Redesigning a minibinder for a Flavonifractor DUF3599 protein

The target is a DUF3599 domain-containing protein from Flavonifractor, possibly just one domain of the full protein. The site spans a helical stretch near the start of its chain, several strands and the adjoining loops.

Target sequence: MNRTLLGTMLRRYGQSVTVTDCDGGQTDTRAFVQPILERGETDLQVHPTPLGTRRGDRYLYLGAAEVPLRAGDRVEGLGLTFRVQTAQPIPVGDAISHWWAILRVKGETEP

The starting design is a 66-residue minibinder that meets this site mainly through its third and fourth helices.

Starting sequence: SISLEEAVRILEEIVREDSDDMKERIYRLASRLSERQLERLLLYALRHIGDERAIRYISTYIAENQ

This is the structural model for those sequences.
């Protein structure tokens, strides 16, 4: 994890997650994983907020530059399993600063 | 300079209005903030706003200016 403000924030305030790639390789990392506010879109699971409703199955991921994500990867954290719907590196100059992704809850409930 | 409370109010307005120039308005807001204020604004957006575009623009601004 780099020494940037975002890196420090991830380390201090992020959640512990495990990323599993398509080859089964697992990486433990720190990331922001937060529910997404949805406006006007249809979904059976919604959670009201001061600015509107939040769908229960879409999550934002903001994570460390050294942990790449691809669509279809799995993310485990918050007691949930997610699938990466889309992912992109955020470049700053000649380097990747962080990864930004949209996750979908796939639900992994163990009684 | 502006206070964190004012910055939060402006950010909420920008998200509520949902105009095509959201990025430009967020960058203009961010340019008026200290590093500490930007950290707090991003944390607020993550915890209380949940708009993925706003979070993306704030975090990208931070990365470009650190």
């Amino acid at each position: 994890m780099n020494r940037t403000l975002l890196g420090t924030m991830l380390r201090r305030y992020g959640q512990s997650v495990t990323v599993t790639d398509c080859d089964g390789g697992q990486t433990d990392t720190r990331a922001f994983v937060q529910p997404i506010l949805e406006r006007g879109e249809t979904d059976l699971q919604v959670h009201p907020t001061p600015l509107g409703t939040r769908r229960g199955d879409r999550y934002l991921y903001l994570g460390a530059a050294e942990v790449p994500l691809r669509a279809g990867d799995r993310v485990e954290g918050l007691g949930l399993t997610f699938r990466v719907q889309t992912a992109q590196p955020i470049p700053v100059g000649d380097a990747i600063s962080h990864w930004w992704a949209i996750l979908r809850v796939k639900g992994e409930t163990e009684p | 300079s502006i206070s964190l409370e004012e910055a939060v109010r402006i950010l909420e307005e920008i998200v509520r209005e949902d105009s095509d120039d959201m990025k430009e308005r967020i960058y203009r807001l961010a340019s008026r903030l200290s590093e500490r204020q930007l950290e707090r604004l991003l944390l607020y957006a993550l915890r209380h706003i949940g708009d993925e575009r706003a979070i993306r623009y704030i975090s990208t601004y931070i990365a470009e200016n650190q």

All structures and outcomes here come from computed predictions, and no affinity has been measured. Each round alters the parent sequence, meaning the best design so far, and is compared with it. Changes always refer to the binder.

What does L46M do in the third helix, where Leu46 packs against the target's Phe32 and Gln34? The variant ranks about level with the parent sequence, which stays in place. Methionine reaches the same residues, suggesting that a flexible hydrophobic side chain of similar size serves about as well.

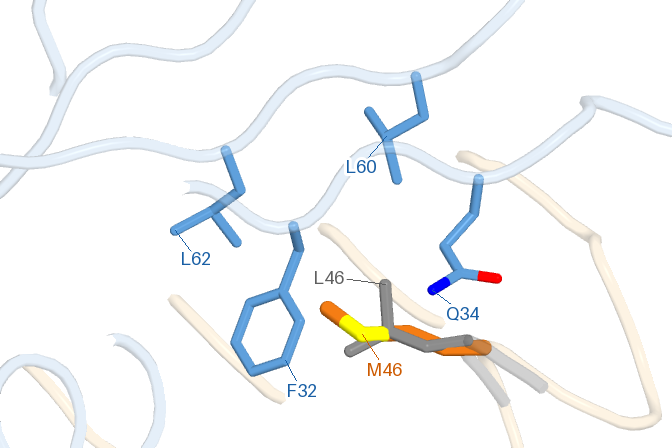
L46M beside the target's Phe32, Gln34, Leu60 and Leu62, with the old side chain in gray, the new one in orange and target residues in blue. In every panel, a dashed line is a polar contact in that particular model; the text counts only contacts that most of the models share.

How does R56N fare in the fourth helix, where Arg56 rests on the target's Trp100? The predicted effect is positive, and the change is carried forward. Asparagine also rests on Trp100, while the binder's Glu39 loses touch with the target's Leu5, so the contacts do not explain the gain. Shedding a positive charge may help at a site that has arginines of its own.

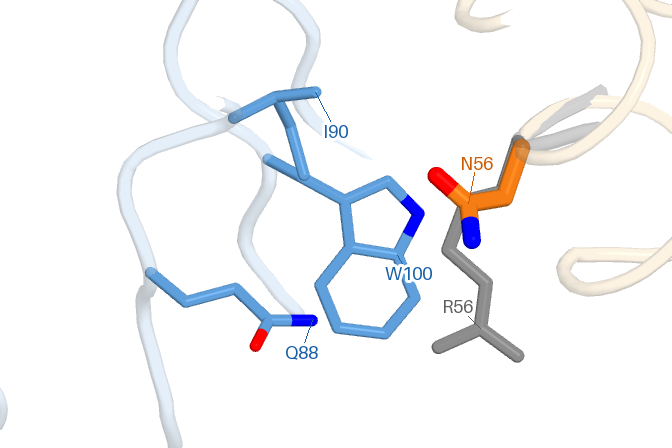
R56N with the target's Gln88, Ile90 and Trp100.

What about L42S/L43M? Both leucines contact the target's Met9, and Leu43 also reaches Tyr13 and Phe32. This pair scores far below the parent sequence. Met43 keeps the leucine's partners, but Ser42 only grazes Met9. Lost hydrophobic packing at 42 is a plausible cause, though the round cannot separate the two changes.

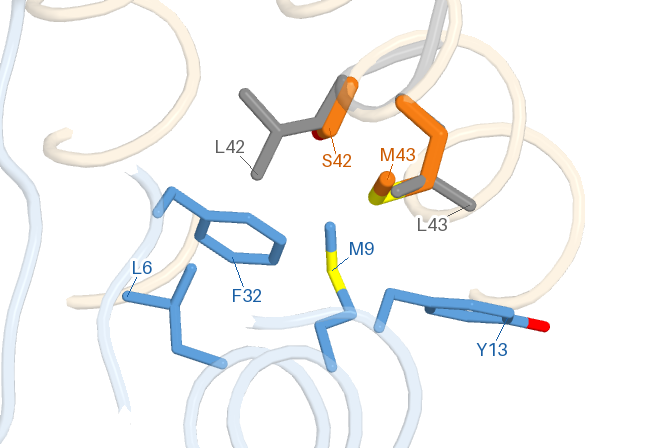
L42S/L43M with the target's Leu6, Met9, Tyr13 and Phe32.

And if L42W alone replaces the leucine that leans on the target's Met9? By the model, the variant is much less likely to bind, and it cannot be placed reliably on the target. Tryptophan is hydrophobic too, so its bulk or shape is the likely problem.

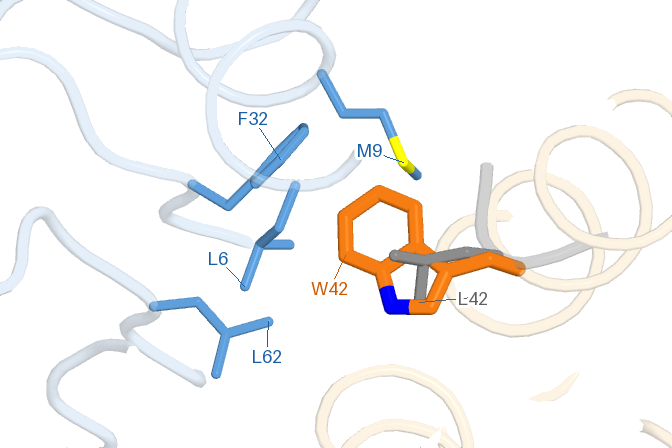
L42W with the target's Leu6, Met9, Phe32 and Leu62.

What comes of L43G/H48L? Leu43 sits against the target's Met9, Tyr13 and Phe32, while His48 just brushes Leu37. Predicted affinity falls sharply, and no dependable arrangement of the complex emerges. Glycine removes a well-packed side chain and tends to destabilize helices, which makes it the likelier culprit, but H48L may contribute.

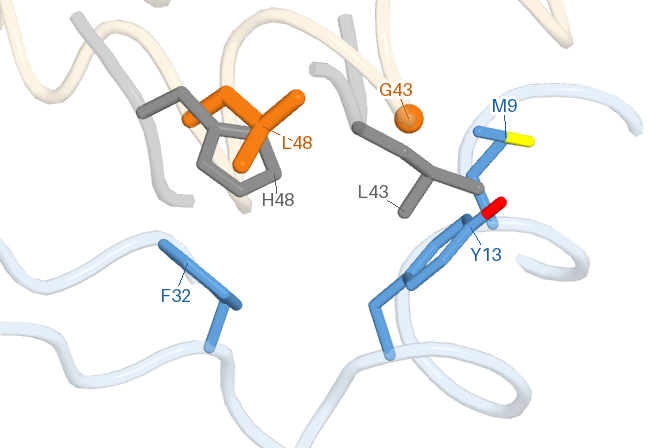
L43G/H48L with the target's Met9, Tyr13 and Phe32.

How does T60Q/Q66E affect the binder's tail end? In the parent sequence, Thr60 lightly touches the target's Ile90 and His98, and Gln66 grazes Leu5. The variant ranks lower. Gln60 now packs against Ile90 and Glu66 against Leu5, so the contacts offer no clear explanation for the drop.

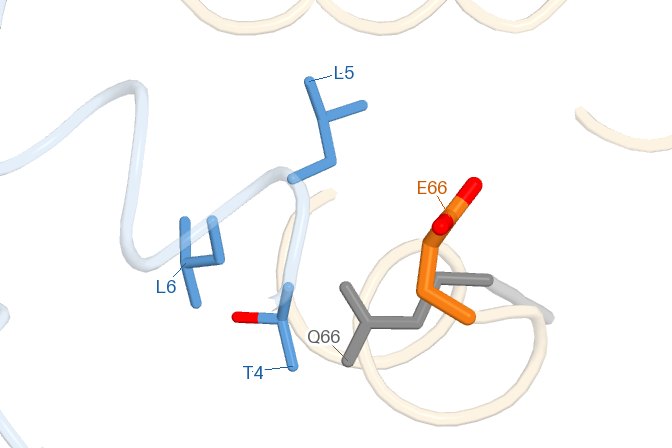
Q66E with the target's Thr4, Leu5 and Leu6.

What happens with D51V/A63D? Asp51 lies in a binder loop with no lasting target contact, and Ala63 sits at the edge of contact with the target's Leu6, Val92, Ser97 and His98. The predicted effect is strongly negative, and the binder's position becomes uncertain. A charge near that leucine and valine could be costly, as could losing an aspartate that may stabilize the start of the fourth helix.

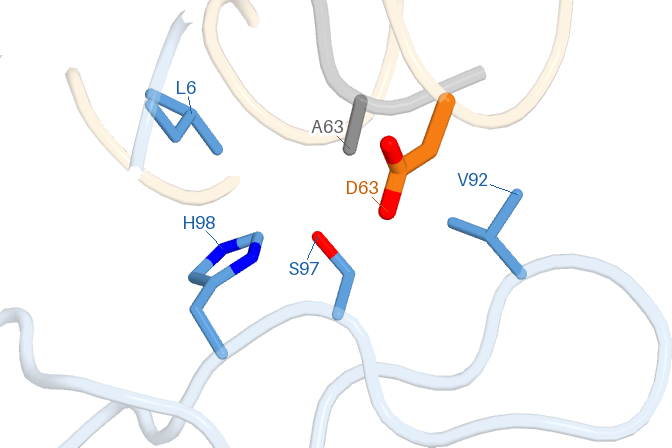
A63D with the target's Leu6, Val92, Ser97 and His98, the variant overlaid on the parent sequence's pose.

Where does I55A/S59D lead, given that Ile55 contacts the target's Leu60 and Ser59 contacts Leu6? It ranks far lower than the parent sequence. The binder shifts, neither new residue holds a steady contact, and the binder's Leu43 comes away from the target's Met9, Tyr13 and Phe32. Shrinking a hydrophobic side chain and putting a charge near a leucine could each unseat the interface.

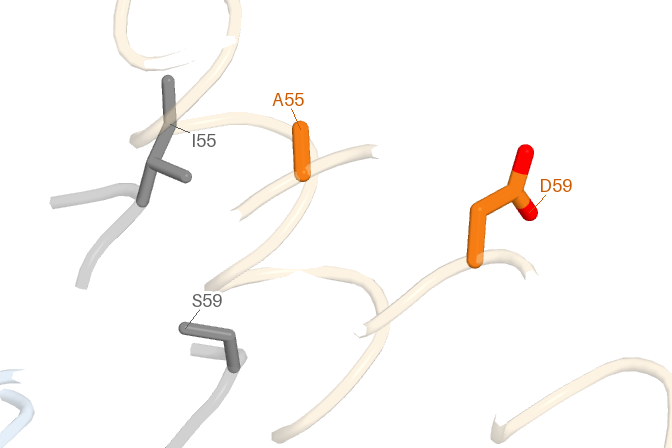
I55A/S59D with the earlier binder overlaid on the new pose, and no target residue near enough to be drawn.

What does E39D/Q66D do? The binder's Glu39 lies against the target's Met9, and Gln66 only skims Leu5. The pair scores far below the parent sequence and yields no trustworthy model of the complex. Aspartate offers less carbon chain to pack with and holds its charge closer to the backbone, which may suit these hydrophobic neighbors poorly at either position.

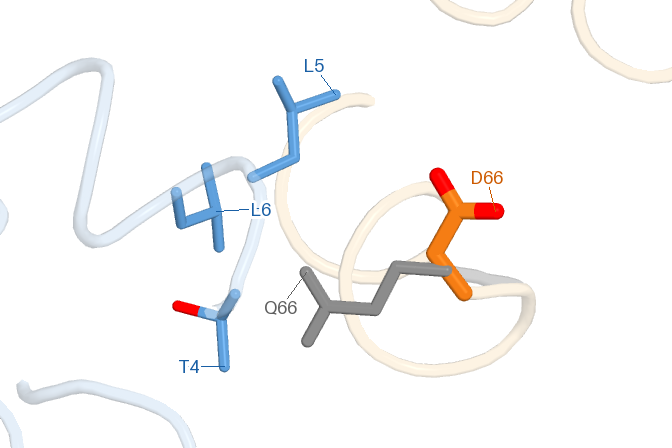
Q66D with the target's Thr4, Leu5 and Leu6, the variant overlaid on the parent sequence's pose.

How about I55V/N56W, where Ile55 touches the target's Leu60 and Asn56 touches Trp100? Predicted affinity rises, and this becomes the parent sequence. Val55 contacts the target's Leu60 and Leu62, while Trp56 spreads across Gln88, Ile90 and Trp100. The binder also gains hydrogen bonds, one involving the backbone between its Glu52 and the target's Trp100, another between its Ser59 and the target's His98. Its Glu39 regains the target's Leu5. Broader hydrophobic coverage may seat the fourth helix better, with the credit belonging to the pair.

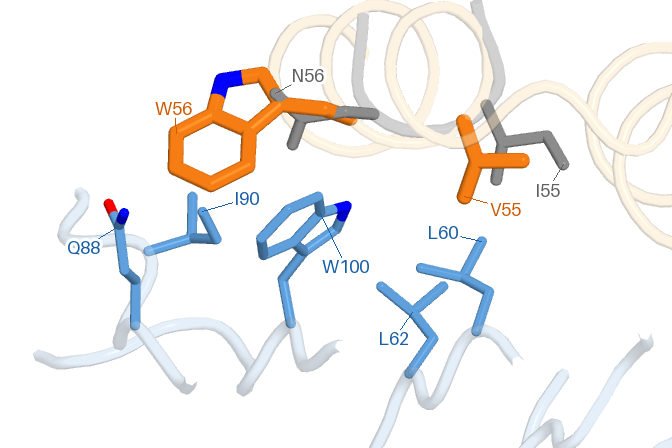
I55V/N56W with the target's Leu60, Leu62, Gln88, Ile90 and Trp100.

What is the effect of E39Y, now that the binder's Glu39 lies across the target's Leu5 and Met9? The model finds binding much less likely and settles on no convincing placement. A rigid ring may not fit where the slender glutamate does, or the negative charge itself may matter.

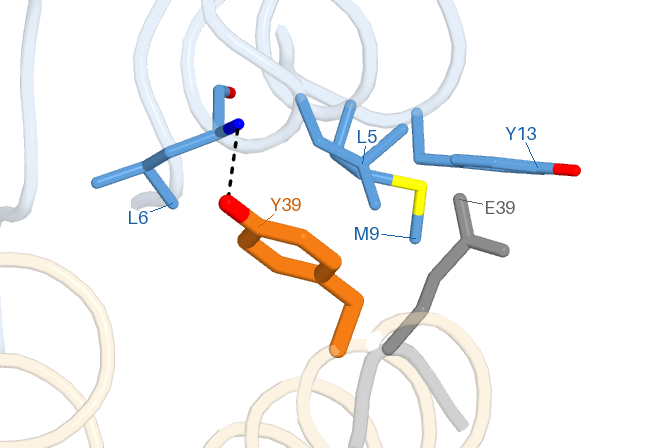
E39Y with the target's Leu5, Leu6, Met9 and Tyr13.

What follows from R40F/L43W? Arg40 has no consistent partner on the target, whereas Leu43 nestles among the target's Met9, Tyr13 and Phe32. The predicted effect is heavily negative, with no reliable structure to inspect. Tryptophan may overfill the space at 43, although swapping a charged residue for phenylalanine at 40 could also hurt.

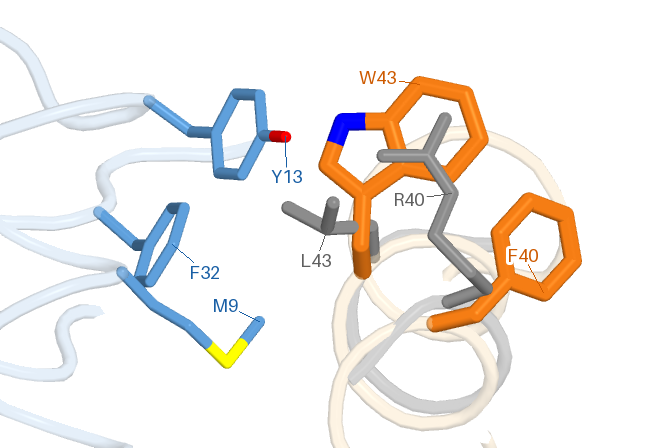
R40F/L43W with the target's Met9, Tyr13 and Phe32.

How does E35V/A63S compare? Glu35 packs against the target's Leu5, and Ala63 has only glancing contact with Leu6, Val92, Ser97 and His98. The variant ranks much lower. Ser63 forms a hydrogen bond with the target's Ser97, but Val35 hardly reaches Leu5. The new bond may not repay the lost packing, or position 63 may simply disfavor polar groups.

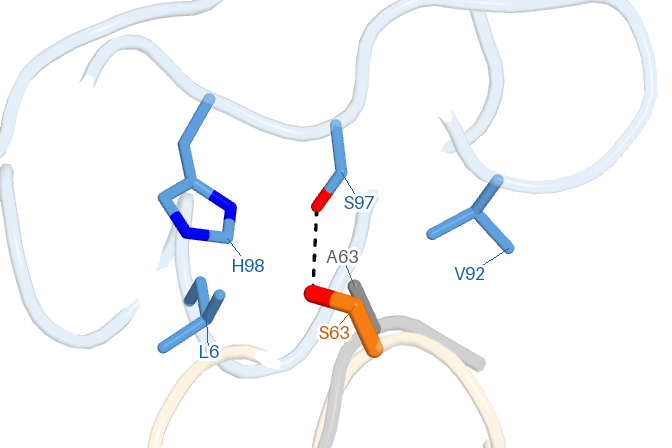
A63S with the target's Leu6, Val92, Ser97 and His98.

What does L46Y/E52V bring? Leu46 contacts the target's Phe32 and Gln34. Glu52 packs against the target's Ile36, Trp100 and Ile102, forms a salt bridge with Arg58 and has the backbone hydrogen bond with Trp100. Predicted affinity falls steeply. Tyr46 keeps the leucine's partners and hydrogen bonds to the backbone of the target's Val33, but Val52 touches only Ile36 and Leu60. The binder's Gly50 also loses its backbone pairing with the target's Leu37, and its Ser59 the bond to His98. Losing these polar anchors probably matters, though either change could be disturbing the fit.

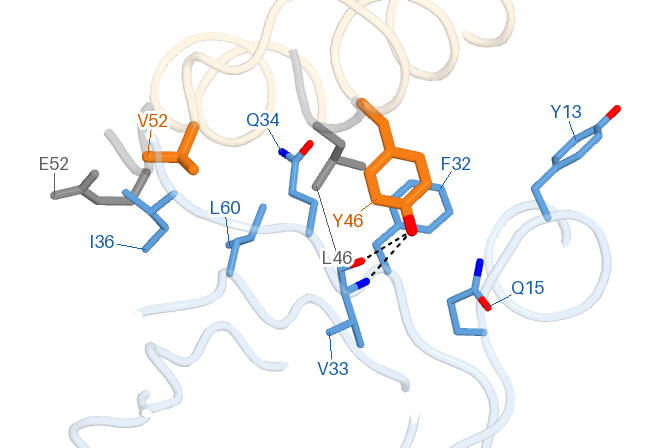
L46Y/E52V with the target's Tyr13, Gln15, Phe32, Val33, Gln34, Ile36 and Leu60.

What about E39T/L42V, where Glu39 contacts the target's Leu5 and Met9 and Leu42 shares Met9? This scores far below the parent sequence. Both new residues still touch Met9, but Thr39 misses Leu5, and the hydrogen bonds to the target's Trp100 and His98 disappear. These shorter side chains branch near the backbone and suit helices less well, which may alter how the whole binder sits.

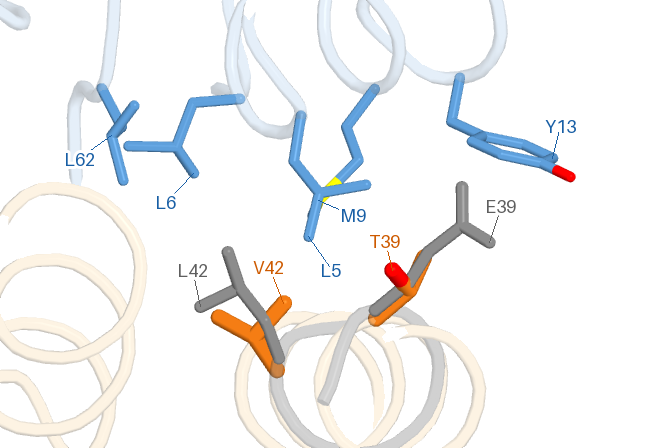
E39T/L42V with the target's Leu5, Leu6, Met9, Tyr13 and Leu62.

How does L46E fare in place of the leucine on the target's Phe32 and Gln34? By the model, it is far less likely to bind. Glu46 retains only Phe32, and the binder's Glu52 loses its links to the target's Arg58 and Ile102, along with the backbone bond to Trp100. Since methionine is tolerated here, the likely trouble is a charge on a hydrophobic surface.

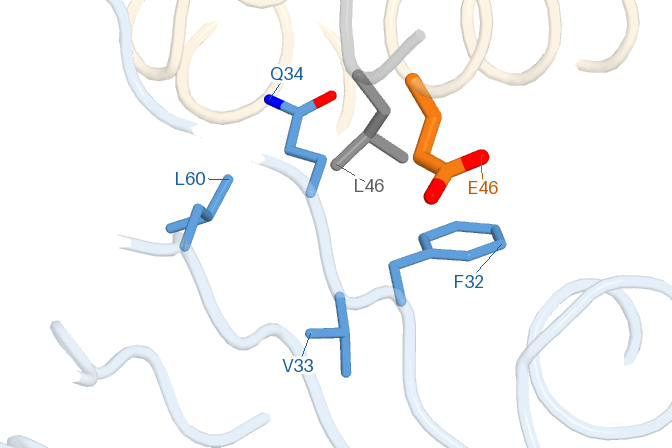
L46E with the target's Phe32, Val33, Gln34 and Leu60.

What results from R47Y/W56F? Arg47 only brushes the target's Tyr13 and Gln34, while Trp56 covers Gln88, Ile90 and Trp100. The pair scores above the parent sequence and is kept. Phe56 holds the same partners as tryptophan. Tyr47 packs against the target's Phe32 and Gln34 and hydrogen bonds to Gln15 and the backbone of Tyr13. A ring with a polar tip seems well matched to this mixed surface, though neither change is tested alone.

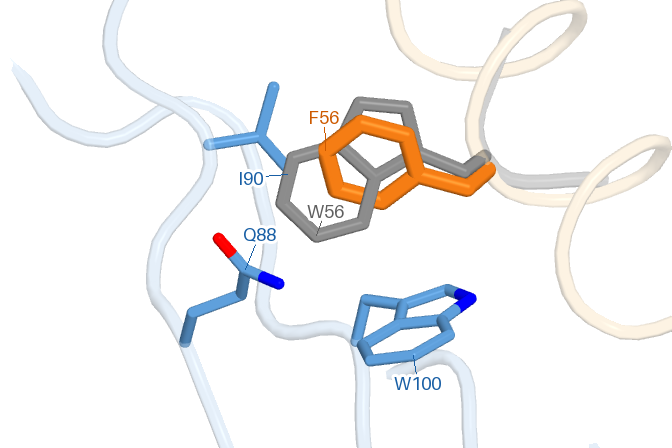
W56F with the target's Gln88, Ile90 and Trp100.

That design is the best overall. It differs from the start by R47Y/I55V/R56F, ranks far higher and has a confidently predicted interface.

Final sequence: SISLEEAVRILEEIVREDSDDMKERIYRLASRLSERQLERLLLYALYHIGDERAVFYISTYIAENQ

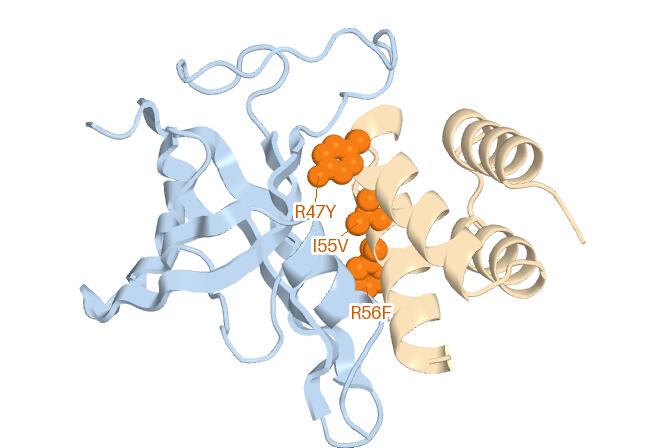
The final complex, with the target in pale blue, the binder in pale orange and side chains that differ from the start as orange spheres.

So what does this target want? Along the binder's third helix, the predictions favor medium-sized hydrophobic side chains against the target's Met9, Tyr13 and Phe32: leucine at 42 and 43, and leucine or methionine at 46. Glutamates at 35 and 39 have the reach to pack against the target's Leu5, and tyrosine at 47 combines packing with hydrogen bonds.

Further along, the favored design keeps Gly50 paired with the backbone of the target's Leu37, and Glu52 bridged to its Arg58. It has valine at 55 against the target's Leu60 and Leu62, an aromatic ring at 56 over Ile90 and Trp100, and a small serine at 59 bonded to His98. Alanine stays at 63, while Ile62 and Gln66 rest on the start of the target's chain.

The predictions argue most directly against tyrosine at 39, tryptophan at 42 and a negative charge at 46. Paired changes also caution against shortening the side chains at 35, 39 or 42, putting glycine or tryptophan at 43, giving up Glu52, or adding acidic residues at 59, 63 or 66. Throughout, a new contact offers little promise when it comes at the expense of those already holding the two helices in place.